A tyrosine on a loop, next to a stretch of helical surface rich in leucine and methionine, is the landmark of this site. The target is a histidine-containing phosphotransfer (HPt) domain protein from Thiohalophilus, and the binder is a nanobody. All structures and binding effects here come from computation, so however believable they look, none has been measured.

Target sequence: MAENSSSTDNRALLDKDQALEQAGGSESLARELFGMLLDDLPVLRQQLQQAIADDRADAMWDHAHKLYGSTVYCGVPALREAARAMEECIKQQNKAELTACFAQLAAEIERLLEQGPQLTEQLRRDE

Starting nanobody: QVQLQESGGGLVQAGGSLRLSCAASGNSISNAAMGWYRQAPGKEREFVAAIIRYDSTYYADSVKGRFTISRDNAKNTVYLQMNSLKPEDTAVYYCASPLSGYWGQGTQVTVSS

Structure prediction before any mutation:
């Protein structure tokens, strides 16, 4: 499903300005929140994957909504958009498309986890 | 599912104090990132204070030295002690769990000169 919003134009893994704004300009707080997000993502991914495998619509929604909520204030626009799109897939009850929607979300999670240490360092002030 | 309920807002004279409370139900907040944000009329919501793992605390520059965030794990509650209040502190104050996306409904703080 294609979404025609500014979210597709915000494919950055990390938006430093947004992360800092949500952390009140504190680079150290932004780095801590981002690190906690990175620690949470493997568990959130596994929980959602399991809910899909078990065909549990209520659990699918709960895990996807929690994942989306966790991305809203951390300056992670690519992941946030993938999480929003996953929520829409679940709402539309398109079982055939759930695997594809999850694959897109999982890919964005993996991108973020792979680059996480480098991105965390980018949240430092001018060095 | 976590529910957050703020209380303690009200009208206060400049220079006065208020203590806001944010009672959480559903899940423990003991190691969660919890925060206070505020929104004044016509302005964007802005960060006020956060308490994260190991009770490390962070404050916006505009409130440092005047506001103190704390957490009582036994009561599953986060507090914001606001001292030396100024008219520019007037806003709706929101409690949030930013890494879970949960927000309270807000409590009004009005500081009159």
């Amino acid at each position: 499903m294609a979404e025609n919003s500014s979210s597709t134009d915000n494919r950055a893994l990390l938006d430093k300005d947004q992360a800092l704004e949500q952390a009140g300009g504190s680079e150290s707080l932004a780095r801590e929140l981002f690190g906690m997000l990175l620690d949470d993502l493997p568990v959130l991914r596994q929980q959602l994957q399991q809910a899909i495998a078990d065909d549990r619509a209520d659990a699918m929604w709960d895990h996807a909504h929690k994942l989306y909520g966790s991305t809203v204030y951390c300056g992670v626009p690519a992941l946030r958009e993938a999480a929003r799109a996953m929520e829409e897939c679940i709402k539309q009850q398109n079982k055939a498309e759930l695997t594809a929607c999850f694959a897109q979300l999982a890919a964005e999670i993996e991108r973020l986890l792979e680059q996480g240490p480098q991105l965390t360092e980018q949240l430092r002030r001018d060095e | 599912q976590v529910q957050l309920q703020e209380s303690g807002g009200g009208l206060v004279q400049a220079g006065g104090s208020l203590r806001l409370s944010c009672a959480a139900s559903g899940n423990s907040i003991s190691n969660a990132a919890m925060g206070w944000y505020r929104q004044a009329p016509g302005k964007e919501r802005e960060f006020v204070a956060a308490i994260i793992r190991y009770d490390s605390t962070y404050y916006a520059d505009s409130v440092k030295g005047r506001f103190t965030i704390s957490r009582d794990n036994a009561k599953n509650t986060v507090y914001l002690q606001m001292n030396s209040l100024k008219p520019e502190d007037t806003a709706v104050y929101y409690c949030a769990s930013p890494l879970s996306g949960y927000w309270g409904q807000g409590t009004q703080v009005t500081v009159s000169s």

Nanobody positions are counted straight along the chain, without an antibody numbering scheme. In the starting model, the target's loop tyrosine, Y73, meets the nanobody's R45, P98 and W103. Target L29 is covered by nanobody F47, A50 and Y58, while target M36 lies against nanobody A33, R53 and L99. Nanobody R53 also forms salt bridges with target E32 and D39. Every mutation is in the nanobody, and each mutant is compared with the parent sequence, meaning the best design up to that point.

Y to W at position 58 leaves predicted binding about the same. The larger ring of this CDR2 residue covers target S28 and L29 just as tyrosine does. A backbone hydrogen bond appears between nanobody G101 and target G69, with no evident benefit, and the parent sequence stays.

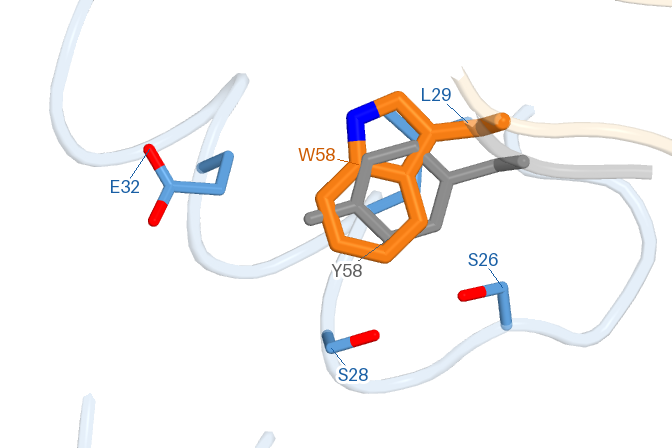
Y to W at position 58 near target S26, S28, L29 and E32, with the old side chain gray, the new one orange and target residues blue. Each close-up shows one of several predicted models, with close polar atoms joined by dashes; the discussion ignores those that don't recur across predictions.

A to S at position 32, together with S to T at position 100, has no clear predicted effect. In CDR1, the new serine grazes target M36, where alanine had no stable contact. In CDR3, threonine trades light contact with target G69 and S70 for a seat against K66. Neither mutation is kept.

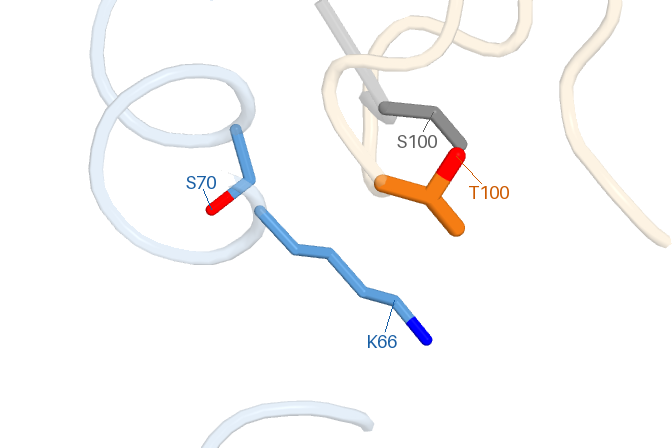
S to T at position 100, beside target K66 and S70.

I to L at position 29 plus P to Y at position 98 is predicted to improve binding. Position 29 in CDR1 has no lasting target contact either way. In CDR3, proline touches target Y73, whereas tyrosine reaches both Y73 and L33, taking over the L33 contact from nanobody L99. Framework Y37 also gains a hydrogen bond to the backbone of target Q22. A ring spanning two hydrophobic side chains is the likelier source of the gain, although the mutations are not tested separately. Both enter the parent sequence.

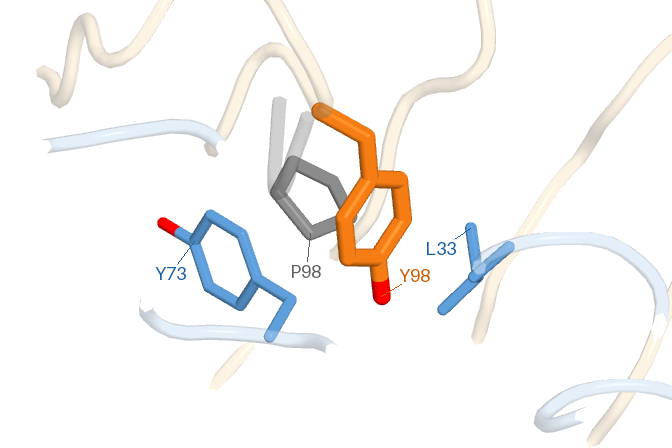
P to Y at position 98, with target L33 and Y73.

With A to I at position 96 and S to T at position 100, the mutant ranks level with the parent sequence. Isoleucine firms up alanine's slight contact with target Y73, while position 100 shifts from brushing target K66 to brushing G69 and S70. Extra bulk against Y73 brings no apparent reward in this pairing, and both are dropped.

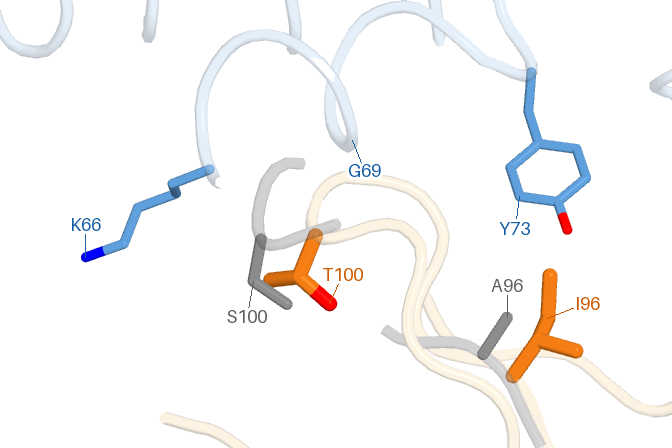
A to I at position 96 and S to T at position 100, with target K66, G69 and Y73.

S to E at position 97 is expected to make little difference. Neither side chain at this CDR3 position holds a contact with the target, so the added charge has no obvious partner there. Serine remains.

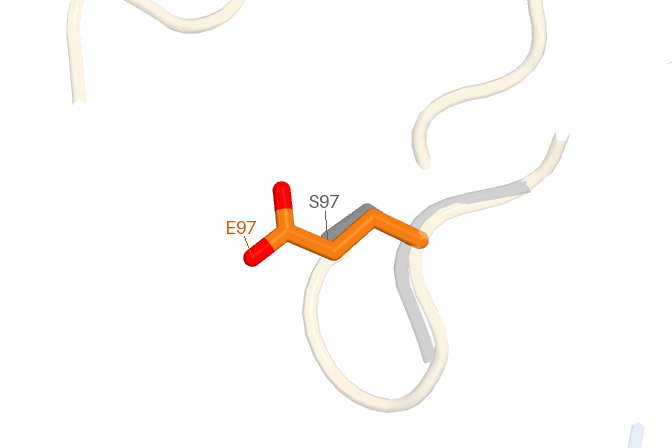
S to E at position 97, with no target residue near enough to show.

Y to K at position 98, combined with S to T at position 100, is predicted to impair binding severely. Lysine gives up the ring's contacts with target L33 and Y73 and only skims M36. Threonine sits lightly against target K66 and S70. Since that threonine is tolerated in earlier mutants, the probable cause is a flexible, charged chain replacing an aromatic ring on a hydrophobic patch. The mutant is discarded.

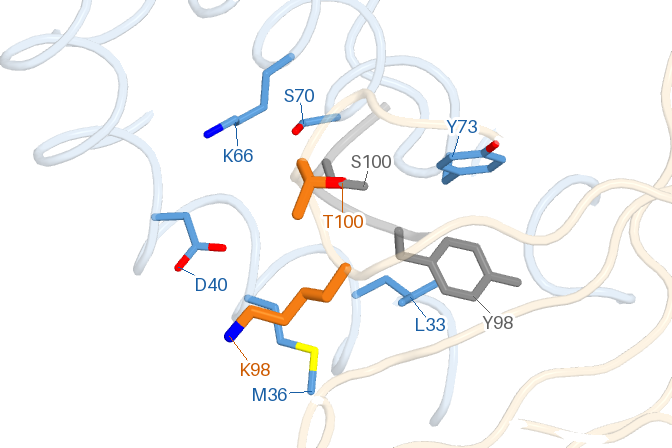
Y to K at position 98 and S to T at position 100, among target L33, M36, K66, S70 and Y73.

For A to Q at position 50, the predicted effect is strongly negative. Glutamine in this CDR2 position still touches target L29, but nanobody Y98 loses target L33 and picks up S70. A longer, polar side chain seems to fit poorly against the leucine and to disturb the packing next door. Alanine stays.

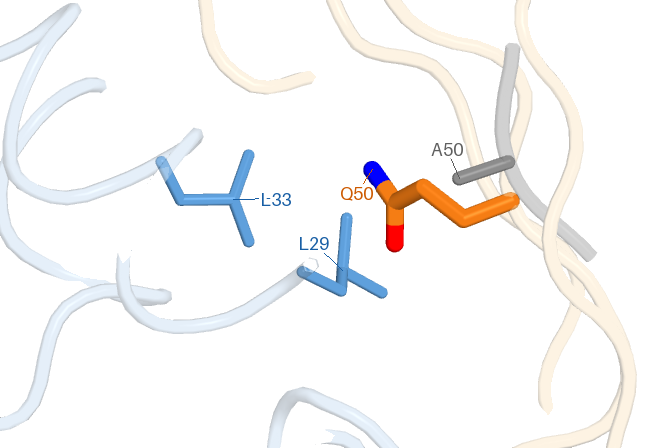
A to Q at position 50, next to target L29 and L33.

Y to E at position 58 is expected to hurt. Glutamate keeps contact with target L29 and makes a hydrogen bond to S28 in place of the ring's packing. An exposed hydrogen bond competes with water and probably cannot repay the loss of a broad aromatic face, which tryptophan does preserve. The parent sequence keeps its tyrosine.

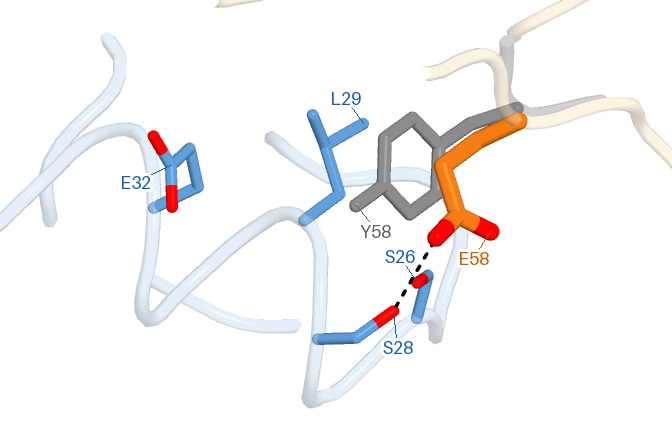
Y to E at position 58, near target S26, S28, L29 and E32.

Y to W at position 58 with L to A at position 99 gives essentially unchanged predicted binding. Tryptophan retains target S28 and L29 and adds hydrogen bonds to S26 and S28. In CDR3, leucine rests against target M36, L37 and S70, while alanine merely grazes D40, K66 and S70, and nanobody R53 loses its hold on M36. Either the gains and losses cancel or neither matters much. The pair is not retained.

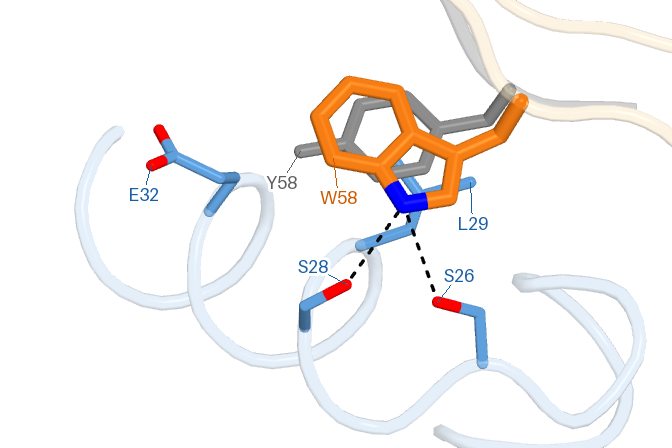
Y to W at position 58, alongside target S26, S28, L29 and E32.

M to I at position 34 and I to L at position 52 together are predicted to be neutral. Position 34 stays out of the interface. At position 52 in CDR2, leucine keeps target E32 and exchanges M36 for L29, and nanobody R53 gains a salt bridge to target D40. This looks like one hydrophobic contact swapped for a comparable one, and the parent sequence stands.

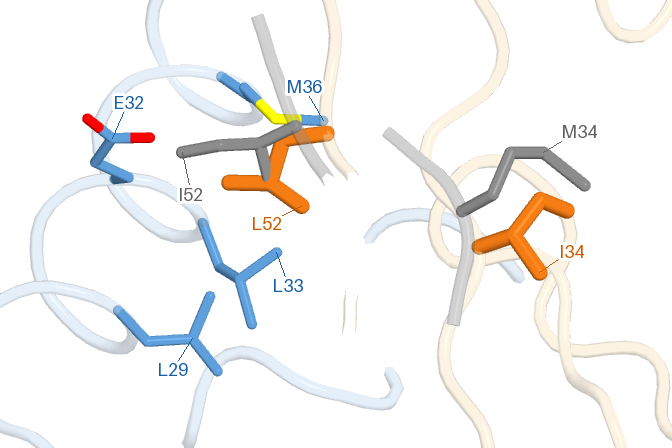
M to I at position 34 and I to L at position 52, with target L29, E32, L33 and M36.

A to L at position 33 is predicted to diminish binding sharply. Both versions of this CDR1 residue lie against target M36, so the contacts alone do not explain the drop. One reasonable guess is that a methyl group already fills the available space and leucine crowds it. Alanine is retained.

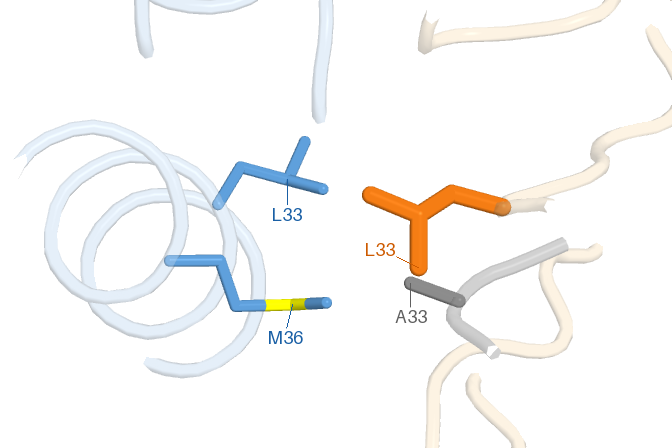
A to L at position 33, facing target L33 and M36.

The mutant with L to A at position 99 and S to T at position 100 ranks higher. Alanine surrenders leucine's contacts with target M36 and L37 and sits lightly by K66 and S70. Threonine skims target G69 and S70 instead of K66, and nanobody R53 again loses M36. The contacts offer no clear reason for a gain, though a smaller residue might let CDR3 settle more comfortably. Each mutation has appeared in neutral mutants with other partners, so the credit belongs to the pair, and both join the parent sequence.

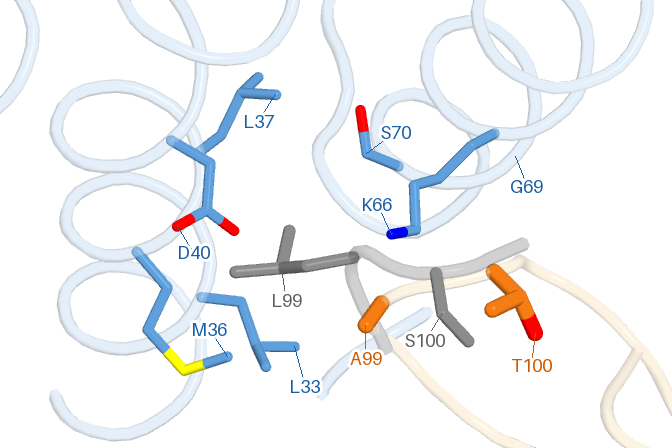
L to A at position 99 and S to T at position 100, with target M36, L37, K66, G69 and S70.

S to E at position 97, made in this new parent sequence, is expected to help. Serine now has a faint contact with target Y73, and glutamate has no stable contact at all, so direct interactions do not account for the result. The same mutation is neutral before positions 99 and 100 change, which suggests an indirect effect that depends on the rest of the loop. Glutamate is carried forward.

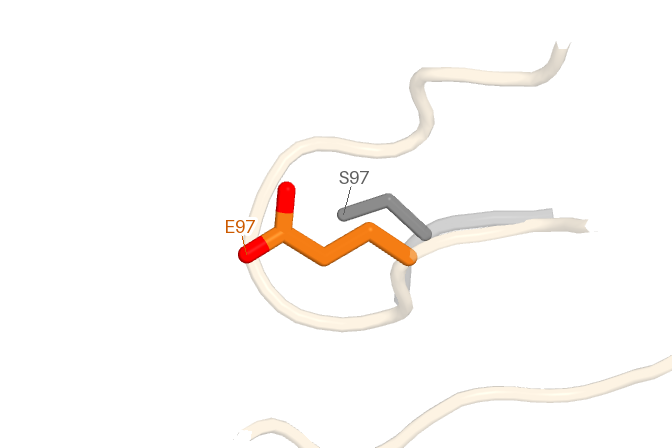
S to E at position 97, where no target residue lies close enough to be drawn.

T to W at position 100 ranks lower. In the current parent sequence, threonine rests against target K66, and tryptophan does the same without finding a new partner. The big ring may be awkward in a spot that accepts both serine and threonine. It is not adopted.

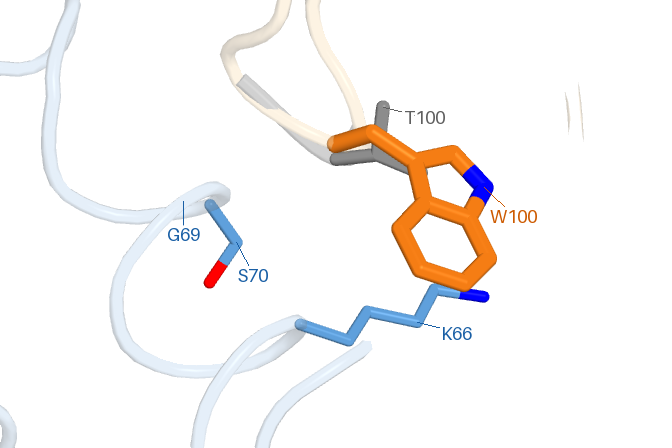
T to W at position 100, by target K66, G69 and S70.

Y to K at position 58 along with Y to R at position 98 is expected to hurt badly. The model cannot place this mutant reliably, so there are no new contacts to interpret. It lacks both the ring over target S28 and L29 and the ring on L33 and Y73, and positive charges are presumably poor substitutes. Both tyrosines stay.

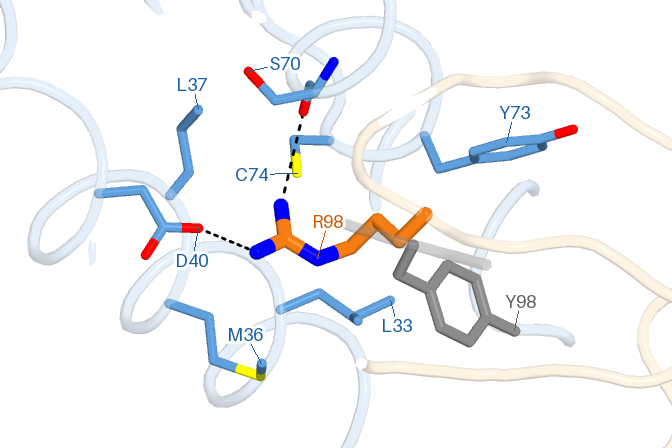
Y to R at position 98, amid target L33, M36, S70 and Y73.

Y to F at position 58 paired with Y to R at position 98 also has a strongly negative predicted effect. Again the binding arrangement is too uncertain to read. Phenylalanine preserves a ring that could cover target L29, so suspicion falls mainly on arginine displacing the tyrosine from target L33 and Y73, in line with the earlier lysine there. The parent sequence is unchanged.

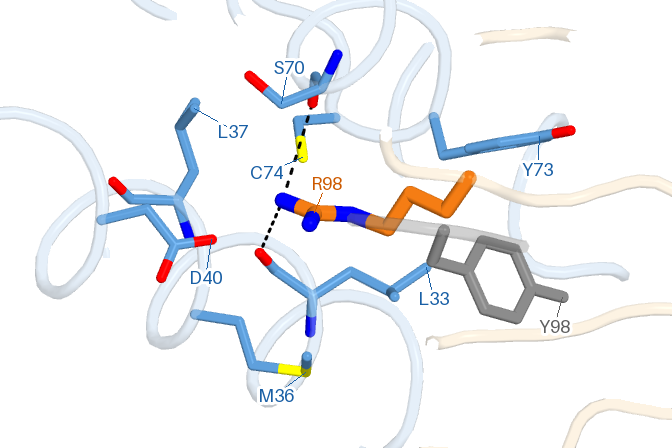
Y to R at position 98, with target L33, L37, Y73 and C74.

I to T at position 52 plus A to Y at position 99 ranks far lower. Threonine stays against target E32 and adds a hydrogen bond to it. Tyrosine goes well beyond alanine's light touch, pressing on target D40, L44, K66 and S70 and forming a backbone hydrogen bond with S70. Nanobody R53 gains target M36 and D40, and nanobody S56 bonds to target E32. In the framework, however, Y37 loses target Y73, F47 loses target A23, and E44 moves away from the like-charged target E21. The nanobody seems to tilt, gaining loop contacts at the expense of framework packing. Which mutation is responsible is unresolved, and neither is kept.

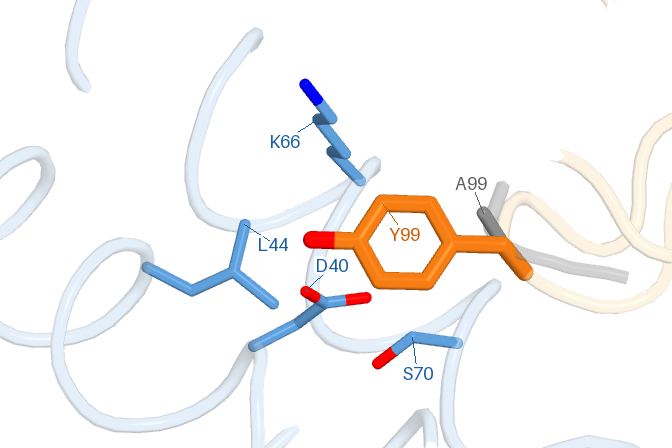
A to Y at position 99, against target D40, L44, K66 and S70.

Y to G at position 58 with Y to L at position 98 is predicted to impair binding greatly. No trustworthy complex emerges. Glycine leaves no side chain to cover target S28 and L29, and leucine may be too short to span L33 and Y73, but the two effects cannot be separated. The mutant is set aside.

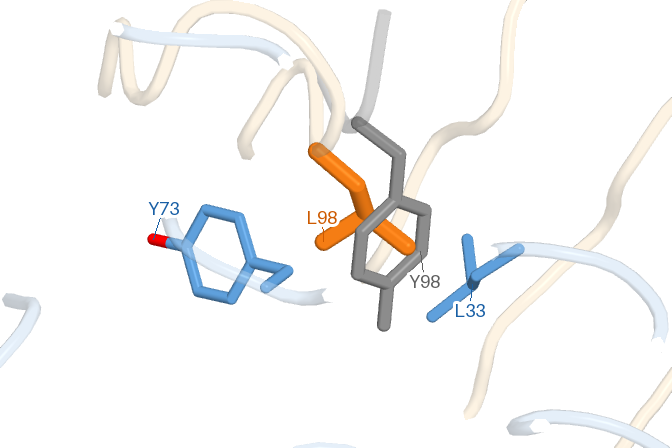
Y to L at position 98, near target L33 and Y73.

For Y to F at position 98 with A to L at position 99, the predicted effect is large and negative. Phenylalanine keeps target L33 and Y73, leucine returns to target M36 and L37, and nanobody A96 loses target Y73. These modest shifts do not readily explain so steep a fall. The missing hydroxyl, the restored bulk at position 99, or both could matter. The parent sequence holds.

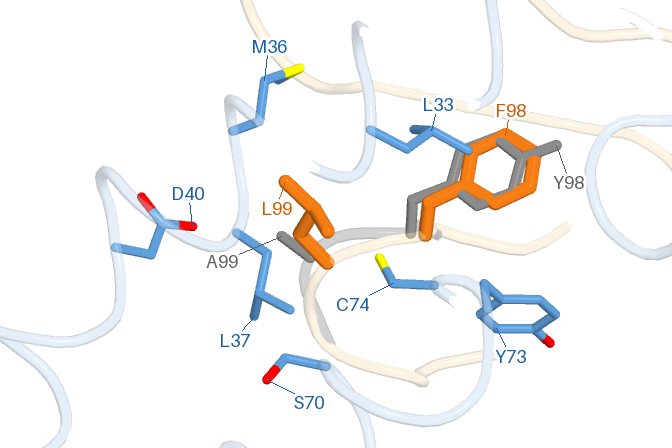
Y to F at position 98 and A to L at position 99, with target L33, M36, L37 and Y73.

The best design overall ranks far above the starting nanobody, and its interface is modelled with confidence. It carries I to L at position 29, S to E at position 97, P to Y at position 98, L to A at position 99 and S to T at position 100.

Final nanobody: QVQLQESGGGLVQAGGSLRLSCAASGNSLSNAAMGWYRQAPGKEREFVAAIIRYDSTYYADSVKGRFTISRDNAKNTVYLQMNSLKPEDTAVYYCAEYATGYWGQGTQVTVSS

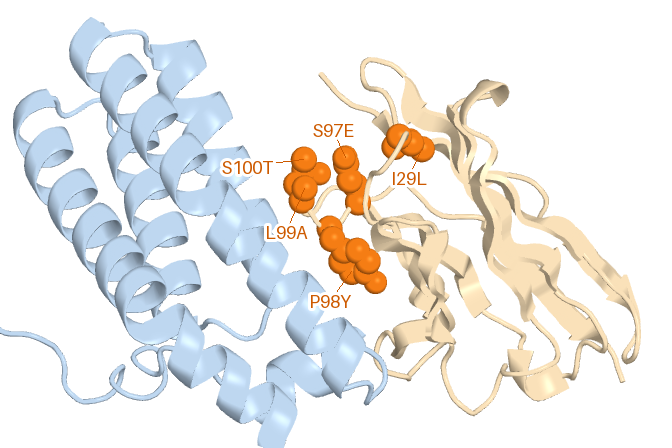
The final complex, with the target pale blue, the nanobody pale orange and the side chains that differ from the start as orange spheres.

For this target, the predictions favor aromatic cover of two hydrophobic patches, with small residues close by. Target L33 and Y73 are best served by tyrosine at nanobody position 98, with nanobody Y37 and A96 also against Y73. Every mutant that replaces Y98 ranks far lower, though each carries a second mutation. Target L29 suits an aromatic at position 58, either tyrosine or tryptophan, supported by nanobody F47 and A50.

Around that core, the models favor alanine at position 33 against target M36, and isoleucine or leucine at position 52 beside target E32, which forms a salt bridge with nanobody R53. Framework Y37 and R45 hydrogen bond to target Q22, and nanobody Y102 rests on target H65. In CDR3, the preferred combination is alanine at 99 and threonine at 100, next to target K66, with glutamate at 97 helping in that setting.

The predictions argue against enlarging positions 33 and 50, putting a charge in place of the rings at 58 and 98, and adding large aromatics at 100 or, less certainly, 99. They also give little reason to chase extra contacts on the periphery if the packing on target L29, L33 and Y73 is disturbed in the process.